Antibody variants against a virion-associated phage protein

The target is a virion-associated phage protein, and the binder is an antibody Fv with a heavy and a light chain.

Target sequence: MSAASNYTEDNVINALLRGIPFPLPNKTYISLHTADPGDTGAGEVKLTDWPGYVRRAAEGDAGAIGDGWAPPNDGVSTLLKQVLYPMMNGASAVTITHFGIWDAANGGNYLCGASLYSSRTLNPGDVFVFDVASLTVRML

Starting design: VH: QITLKESGPTLVKPTQTLTLTCTVSGFSVAKSEIHWIRQPPGKALEWLGVIDVLDYKTYNAAFMSRLTITKDNSKNQVVLTMNNMDPVDTATYYCARLGPDEDKEHYWGQGTLVTVSS VL: DIQMTQSPSSLSASVGDRVTITCKASQDVDDDLAWYQQKPGKAPKLLIYDASKRATGVPDRFSGSGYGTDFTFTISSLQPEDIATYFCQQLRSFPLTFGQGTKLEIK

Predicted complex (target, then binder):
């Protein structure tokens, strides 16, 4: 289930009803979460559990906005490129249950997120990847 | 049951290299992230860096040019080396384990005061 | 780097008083915020992790709250053994950074 953030909801209303443009991200960064992000992007993986964790751009390091997601069809877009995370270098297992999308690699604005189809537990040395078409964003 | 203990010289002259050893008991450094943190007298704690379970190091940029963290799994030890010491580096130095959250605890060594003076 | 600003820098209170200490982060740290107690000549002792969760063995008079940038640490009824310096630490982003501390004394 995809859910838009408070930030996204407000910007949509501003764009549709108040003539205020939605600021465009330069890239869309995909975060990993151990709990439901809710409206604000909570529950992102902690550095003390996975020191090497970083958000990864759907567009890739060399890509630009528009390269990471398919043109929408009936409010649905899917991931176009494989997204590979650094090897899990934490001391204990980390269970990923959700993903989020942000307009920045660090900080920034939380845009939307959803639960993974199935949760994934990462042990030290494991590699997490989203394959092409494995993520779907849906606006309802 | 889990302990960390810092050992090394307590007095260092300016320009010399400091080497501190963190000896760990009750868990394996091979399976842990170990941090180095210092506290100048009367001042806030300063994080120096970390060595992770895959032996990658992340250093505070302020110290990165003179700081090395290594570990010796056979001795269950983590070693801090800091070059070109200056009187402003006078501090109590700690090694620590700051997670994971399931521990519900952070473990700090007792600390060792290192004085840098002529 | 994320700056942690702690208030007040020192505090004097009577046994039984409610004591409140605040910590402000210069950037959003979610709930990746810890509170420590440090007595003279001793290593820091963890009291609160994840902004609001008590560490093992910590009395329930100690509590924490907050999310994002503004955090509060509270001792609900001050005891004589609570004389110490208290400080926060953010664990969201390297370098890990600490508040400057609050020295707590008993009147």
């Amino acid at each position: 289930m995809s859910a838009a953030s408070n930030y996204t909801e407000d910007n949509v209303i501003n764009a549709l009803l108040r003539g205020i443009p939605f600021p465009l991200p330069n890239k869309t960064y995909i975060s990993l979460h151990t709990a439901d992000p809710g409206d604000t992007g909570a529950g992102e993986v902690k550095l003390t559990d996975w020191p090497g964790y970083v958000r990864r751009a759907a567009e890739g390091d060399a890509g630009a906005i528009g390269d990471g997601w398919a043109p929408p069809n009936d409010g649905v877009s899917t991931l176009l490129k494989q997204v590979l995370y650094p090897m899990m270098n934490g001391a204990s297992a980390v269970t990923i249950t959700h993903f989020g999308i942000w307009d920045a690699a660090n900080g920034g604005n939380y845009l939307c997120g959803a639960s993974l189809y199935s949760s994934r537990t990462l042990n030290p040395g494991d590699v997490f990847v989203f394959d092409v078409a494995s993520l779907t964003v849906r606006m309802l | 049951q889990i302990t960390l203990k810092e050992s090394g010289p307590t007095l260092v002259k300016p320009t010399q290299t400091l080497t501190l050893t963190c000896t760990v008991s009750g868990f394996s450094v091979a399976k842990s992230e170990i941090h180095w943190i210092r506290q100048p007298p009367g001042k806030a704690l300063e994080w120096l860096g970390v060595i992770d379970v895959l032996d990658y190091k992340t250093y505070n940029a302020a110290f990165m040019s003179r700081l090395t963290i290594t570990k010796d799994n056979s001795k269950n030890q983590v070693v801090l080396t800091m070059n070109n010491m200056d009187p402003v580096d006078t501090a109590t130095y700690y090694c620590a384990r700051l997670g994971p959250d399931e521990d519900k605890e952070h473990y700090w060594g007792q600390g060792t005061l290192v004085t840098v003076s002529s | 780097d994320i700056q942690m600003t702690q208030s007040p820098s020192s505090l004097s209170a009577s046994v039984g008083d409610r004591v409140t200490i605040t910590c402000k982060a210069s950037q959003d740290v979610d709930d990746d915020l810890a509170w420590y107690q440090q007595k003279p000549g001793k290593a820091p002792k963890l009291l609160i992790y994840d902004a609001s969760k008590r560490a093992t063995g910590v009395p329930d008079r100690f509590s924490g709250s907050g999310y994002g940038t503004d955090f509060t640490f509270t001792i609900s009824s001050l005891q004589p053994e609570d004389i110490a310096t208290y400080f926060c630490q953010q664990l969201r982003s390297f370098p890990l950074t600490f508040g400057q501390g609050t020295k707590l004394e008993i009147k």

Numbering runs sequentially along each chain, not by an antibody scheme. Every structure and outcome here is computed, and none has been measured.

The site is made of loops, chiefly target E44 to P51 and M87 to S92. In the starting design, light D31, D32 and D50 form salt bridges with target K46, while light L91 rests against target T48 and light F94 against target L47 and P51. Heavy D52, V53 and L54 gather around target N89, and heavy E33 spans the two stretches, touching target P51 and hydrogen bonding to the backbone of target A91. This design is the first running best.

1. Heavy V53->Y makes predicted binding far weaker. The valine, in CDR-H2, lies against target N89 and G90, whereas the tyrosine variant cannot be placed reliably on the target. A large ring may not fit so close to the target backbone. The starting design remains the running best.

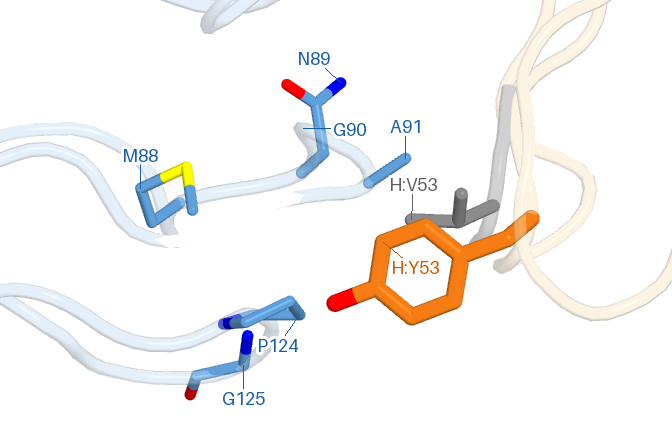
Heavy V53->Y near target N89, G90 and A91, with the old side chain in gray, the new one in orange and target residues in blue. The close-ups each come from a single predicted structure, whose polar contacts are dashed; only those that persist from model to model count as bonds in the text.

2. Heavy D52->L together with heavy P100->D is expected to reduce affinity. Heavy D52 packs against target N89 and hydrogen bonds to it, while heavy P100, in CDR-H3, only grazes target D49 and S92. The variant's pose is uncertain. Leucine cannot make a side-chain hydrogen bond, which is a plausible cost, but either replacement could be responsible and neither is kept.

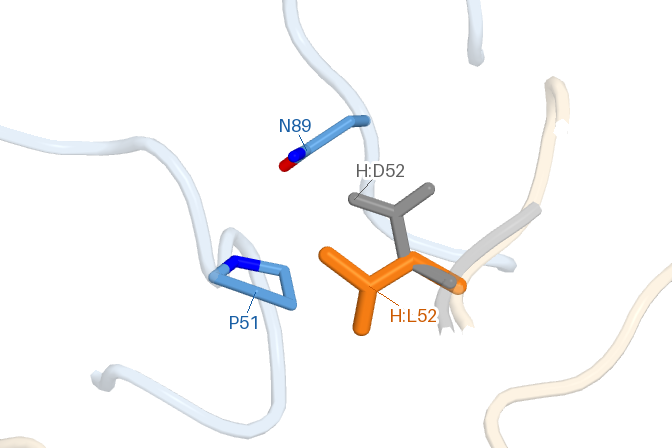
Heavy D52->L beside target P51 and N89.

3. With heavy D101->S, the antibody is predicted to bind better. The aspartate in CDR-H3 holds a negative charge close to target D49. Serine removes that charge and hydrogen bonds to the same residue through both its side chain and its backbone, so a likely repulsion gives way to a favorable pairing. This variant becomes the running best.

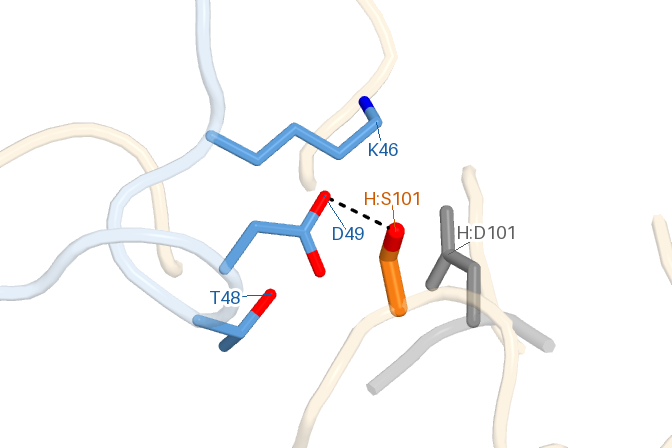
Heavy D101->S with target K46, T48 and D49.

4. Heavy P100->A brings a predicted gain. Proline brushes target T48, D49 and S92, and alanine brushes only the first two, so direct contacts do not explain the result. Removing the proline ring may let the loop settle more comfortably around neighboring heavy S101. The alanine is carried forward with that serine.

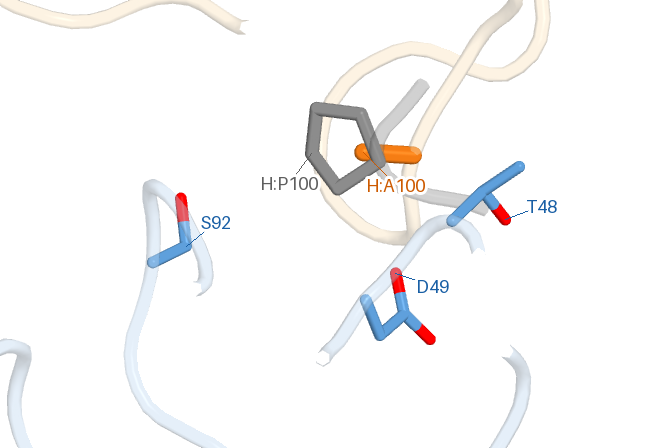
Heavy P100->A near target T48, D49 and S92.

5. Combining heavy E33->F with heavy A100->N gives a predicted loss. In CDR-H1, phenylalanine keeps the glutamate's contact with target P51 and adds target G90 and A91, while asparagine sits more firmly on target T48 than alanine does. The extra packing does not account for the loss, although the ring may crowd the space between the target loops. The running best is unchanged.

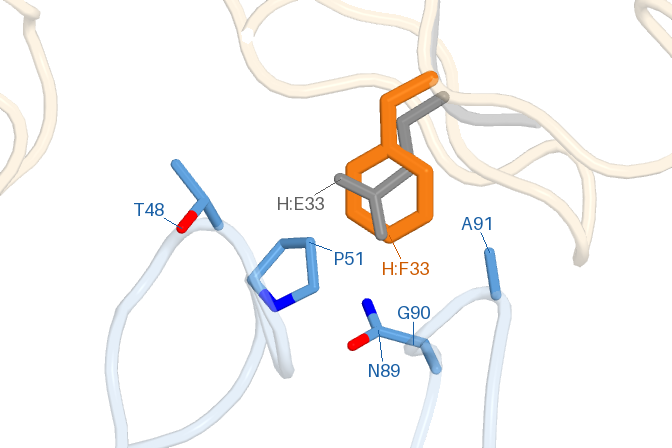
Heavy E33->F among target P51, G90 and A91.

6. For heavy E33->W with light D50->Y, predicted binding is much weaker. In the running best, heavy E33 touches target P51, and light D50 in CDR-L2 pairs with target K46. No dependable pose emerges for the variant. Tryptophan may be too bulky and tyrosine cannot form the salt bridge, but their effects cannot be separated. Both are dropped.

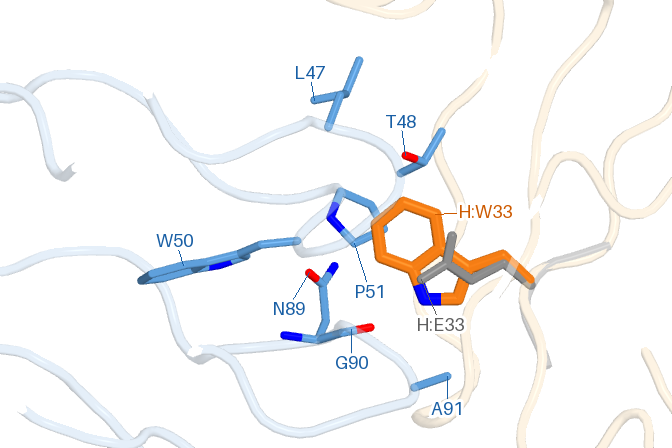
Heavy E33->W, with the variant laid onto the earlier design's pose, near target T48, P51 and A91.

7. The variant carrying light L91->V and light F94->M is predicted to bind far worse. The original CDR-L3 residues cover target T48, L47 and P51, and the new contacts cannot be assigned with confidence. A shorter valine and a flexible methionine in place of a flat ring probably fit this largely nonpolar patch less well. The running best keeps leucine and phenylalanine.

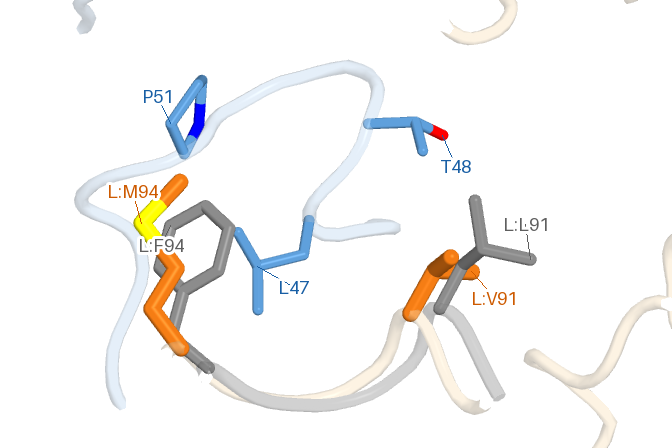
Light F94->M and light L91->V with target L47, T48 and P51.

8. Heavy K31->S plus heavy G99->H is expected to reduce affinity. Heavy position 31 only skims target A91 with either side chain. Histidine retains glycine's faint contact with target T48 and adds another with target A91. Elsewhere, heavy E33 leaves target P51 and heavy S101 loses its backbone hydrogen bond to target D49. This suggests a shifted CDR-H3, though the histidine is not tested alone. Neither replacement is retained.

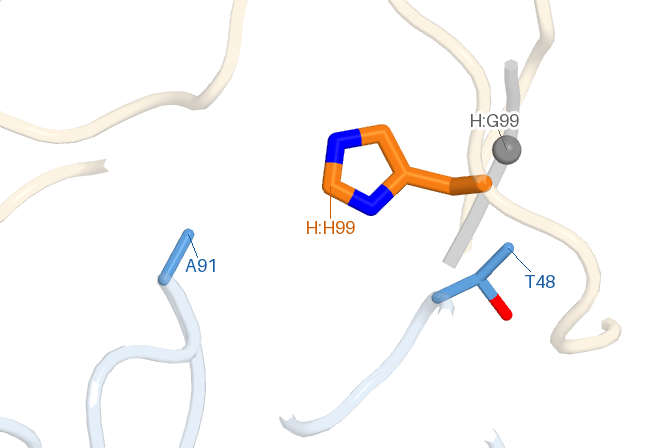
Heavy G99->H near target T48 and A91.

9. Heavy Y56->K paired with light F94->Y leaves predicted binding weaker. Heavy Y56 lightly touches target M87 and N89, whereas lysine finds no lasting contact. The new light-chain tyrosine covers target L47 and P51 as phenylalanine does, and heavy S101 gains packing against target D49. The cost could lie in the lost heavy-chain ring or in a hydroxyl beside a nonpolar patch; the contacts do not settle it. The running best stands.

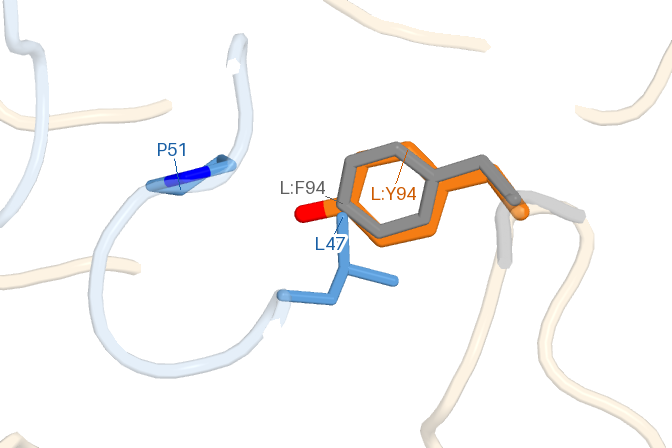
Light F94->Y beside target L47 and P51.

10. Heavy G99->L alone produces a large predicted loss. Leucine packs against target L47 and T48, where glycine hardly reaches the threonine. However, heavy E33 loses target P51, the backbone bond from heavy S101 to target D49 disappears, and light R92 comes near the like charge of target R55. Filling this space appears to displace more useful contacts, and glycine stays.

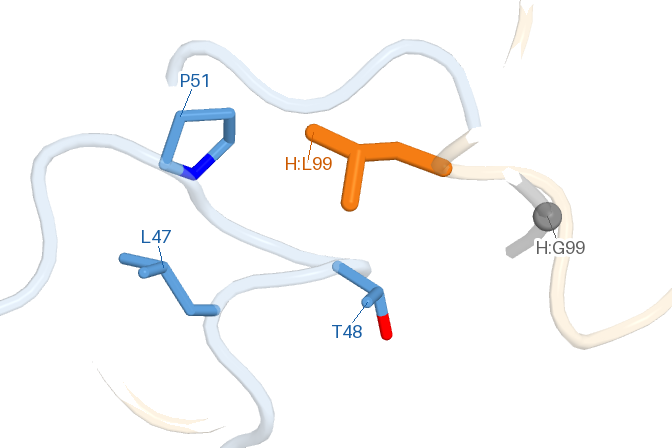
Heavy G99->L with target L47, T48 and P51.

11. Heavy D52->S with light R92->K is expected to reduce affinity sharply. Heavy D52 hydrogen bonds to target N89, while light R92 packs and forms a salt bridge with target E44 and bonds to the backbone of target V45. The variant has no trustworthy pose. Serine is still polar and lysine still positive, so reach and hydrogen-bond geometry may matter at one or both positions. The pair is discarded.

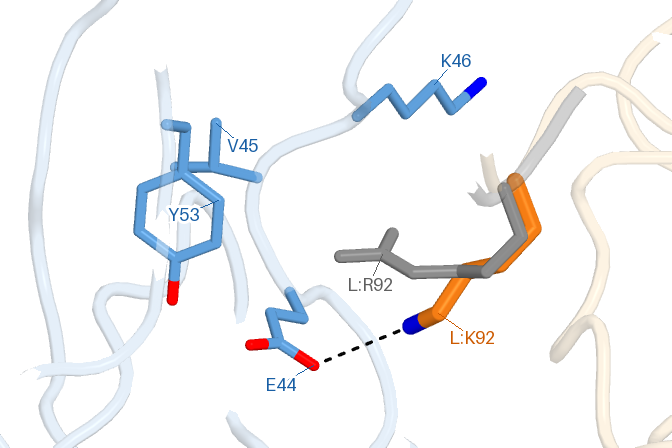
Light R92->K near target E44, V45 and K46.

12. With heavy G99->D, the design is predicted to bind worse. Aspartate adds only a glancing contact with target A91 to glycine's with target T48. Heavy A100 now packs against that threonine, but heavy S101 again loses its backbone bond to target D49. Histidine, leucine and aspartate variants all share this loss, suggesting that the loop needs glycine's small size or backbone freedom. The running best holds.

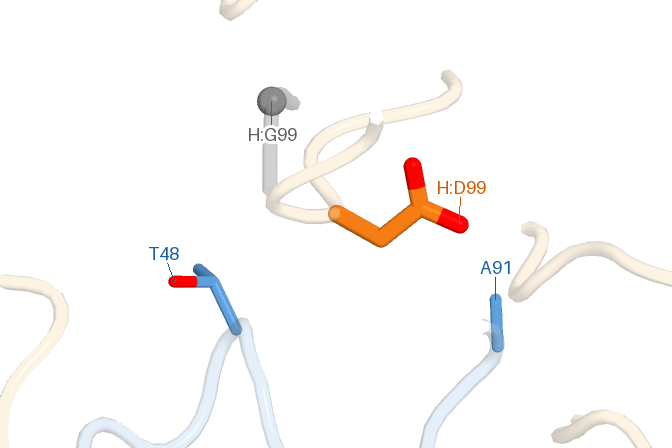
Heavy G99->D near target T48 and A91.

13. Combining heavy A100->N with light L96->F makes predicted binding stronger. In CDR-L3, leucine scarcely reaches target L47, whereas phenylalanine packs against both target L47 and T48. Asparagine extends alanine's faint contacts with target T48 and D49 to target A91 and S92. The ring offers the more obvious explanation, but neither replacement is tested alone. Both enter the running best.

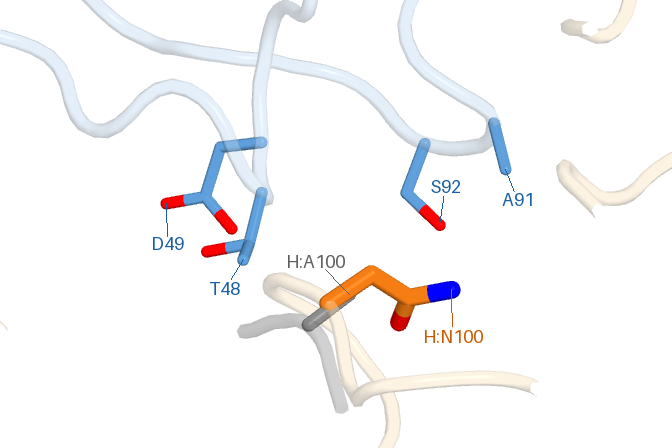
Heavy A100->N among target T48, D49, A91 and S92.

14. Heavy E33->V together with heavy E102->Y is expected to enhance affinity. In the running best, heavy E33 now only grazes target T48 and A91; valine restores packing against target P51. Tyrosine keeps heavy E102's packing against target S92 without its hydrogen bond, and heavy V53 gains contact with target G90. A compact nonpolar residue may suit the target proline, and shedding two negative charges may help near target D49, but the gain belongs to the pair. Both are kept.

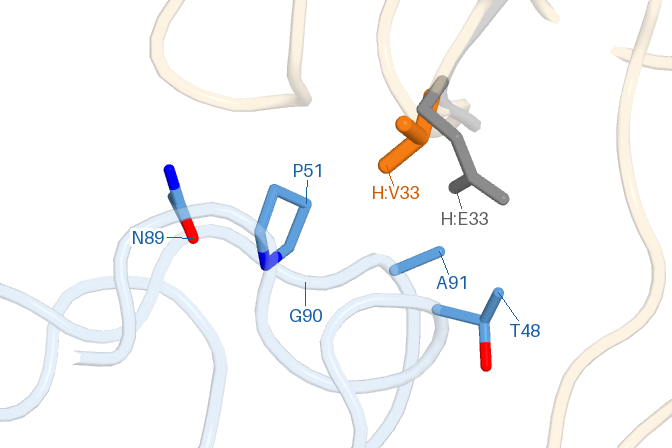
Heavy E33->V among target T48, P51, G90 and A91.

Variant 14 is the best overall, with a confidently modelled interface and far stronger predicted binding than the start. It carries heavy E33->V, P100->N, D101->S and E102->Y, along with light L96->F.

Final design: VH: QITLKESGPTLVKPTQTLTLTCTVSGFSVAKSVIHWIRQPPGKALEWLGVIDVLDYKTYNAAFMSRLTITKDNSKNQVVLTMNNMDPVDTATYYCARLGNSYDKEHYWGQGTLVTVSS VL: DIQMTQSPSSLSASVGDRVTITCKASQDVDDDLAWYQQKPGKAPKLLIYDASKRATGVPDRFSGSGYGTDFTFTISSLQPEDIATYFCQQLRSFPFTFGQGTKLEIK

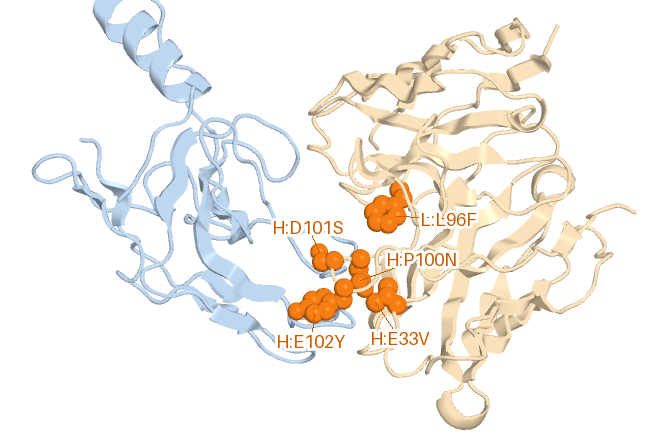
The whole final complex, with the target in pale blue, the binder in pale orange and side chains that differ from the start as orange spheres.

The predictions favor close nonpolar cover of target L47, T48 and P51, supplied by light L91, F94 and F96 and a compact heavy V33. Target D49 is best met by a neutral hydrogen-bond donor, heavy S101, in a loop with glycine at heavy 99 and alanine or asparagine in place of proline at heavy 100. On the other target stretch, heavy D52 hydrogen bonds to target N89, heavy V53 and L54 pack around it, and heavy Y102 rests on target S92.

Target K46 takes acidic partners, light D31 and D32, while light R92 bonds to the backbone of target V45. The starting salt bridges of light D50 and R92 are absent from the final model, so their importance is less certain, and light D30 sits near the like charge of target E44.

The predictions disfavor an acid at heavy 101, a side chain at heavy 99 and a large ring at heavy 53. On the weaker evidence of paired replacements, they also argue against aromatic bulk at heavy 33 and against disturbing heavy D52 or light L91, R92 and F94.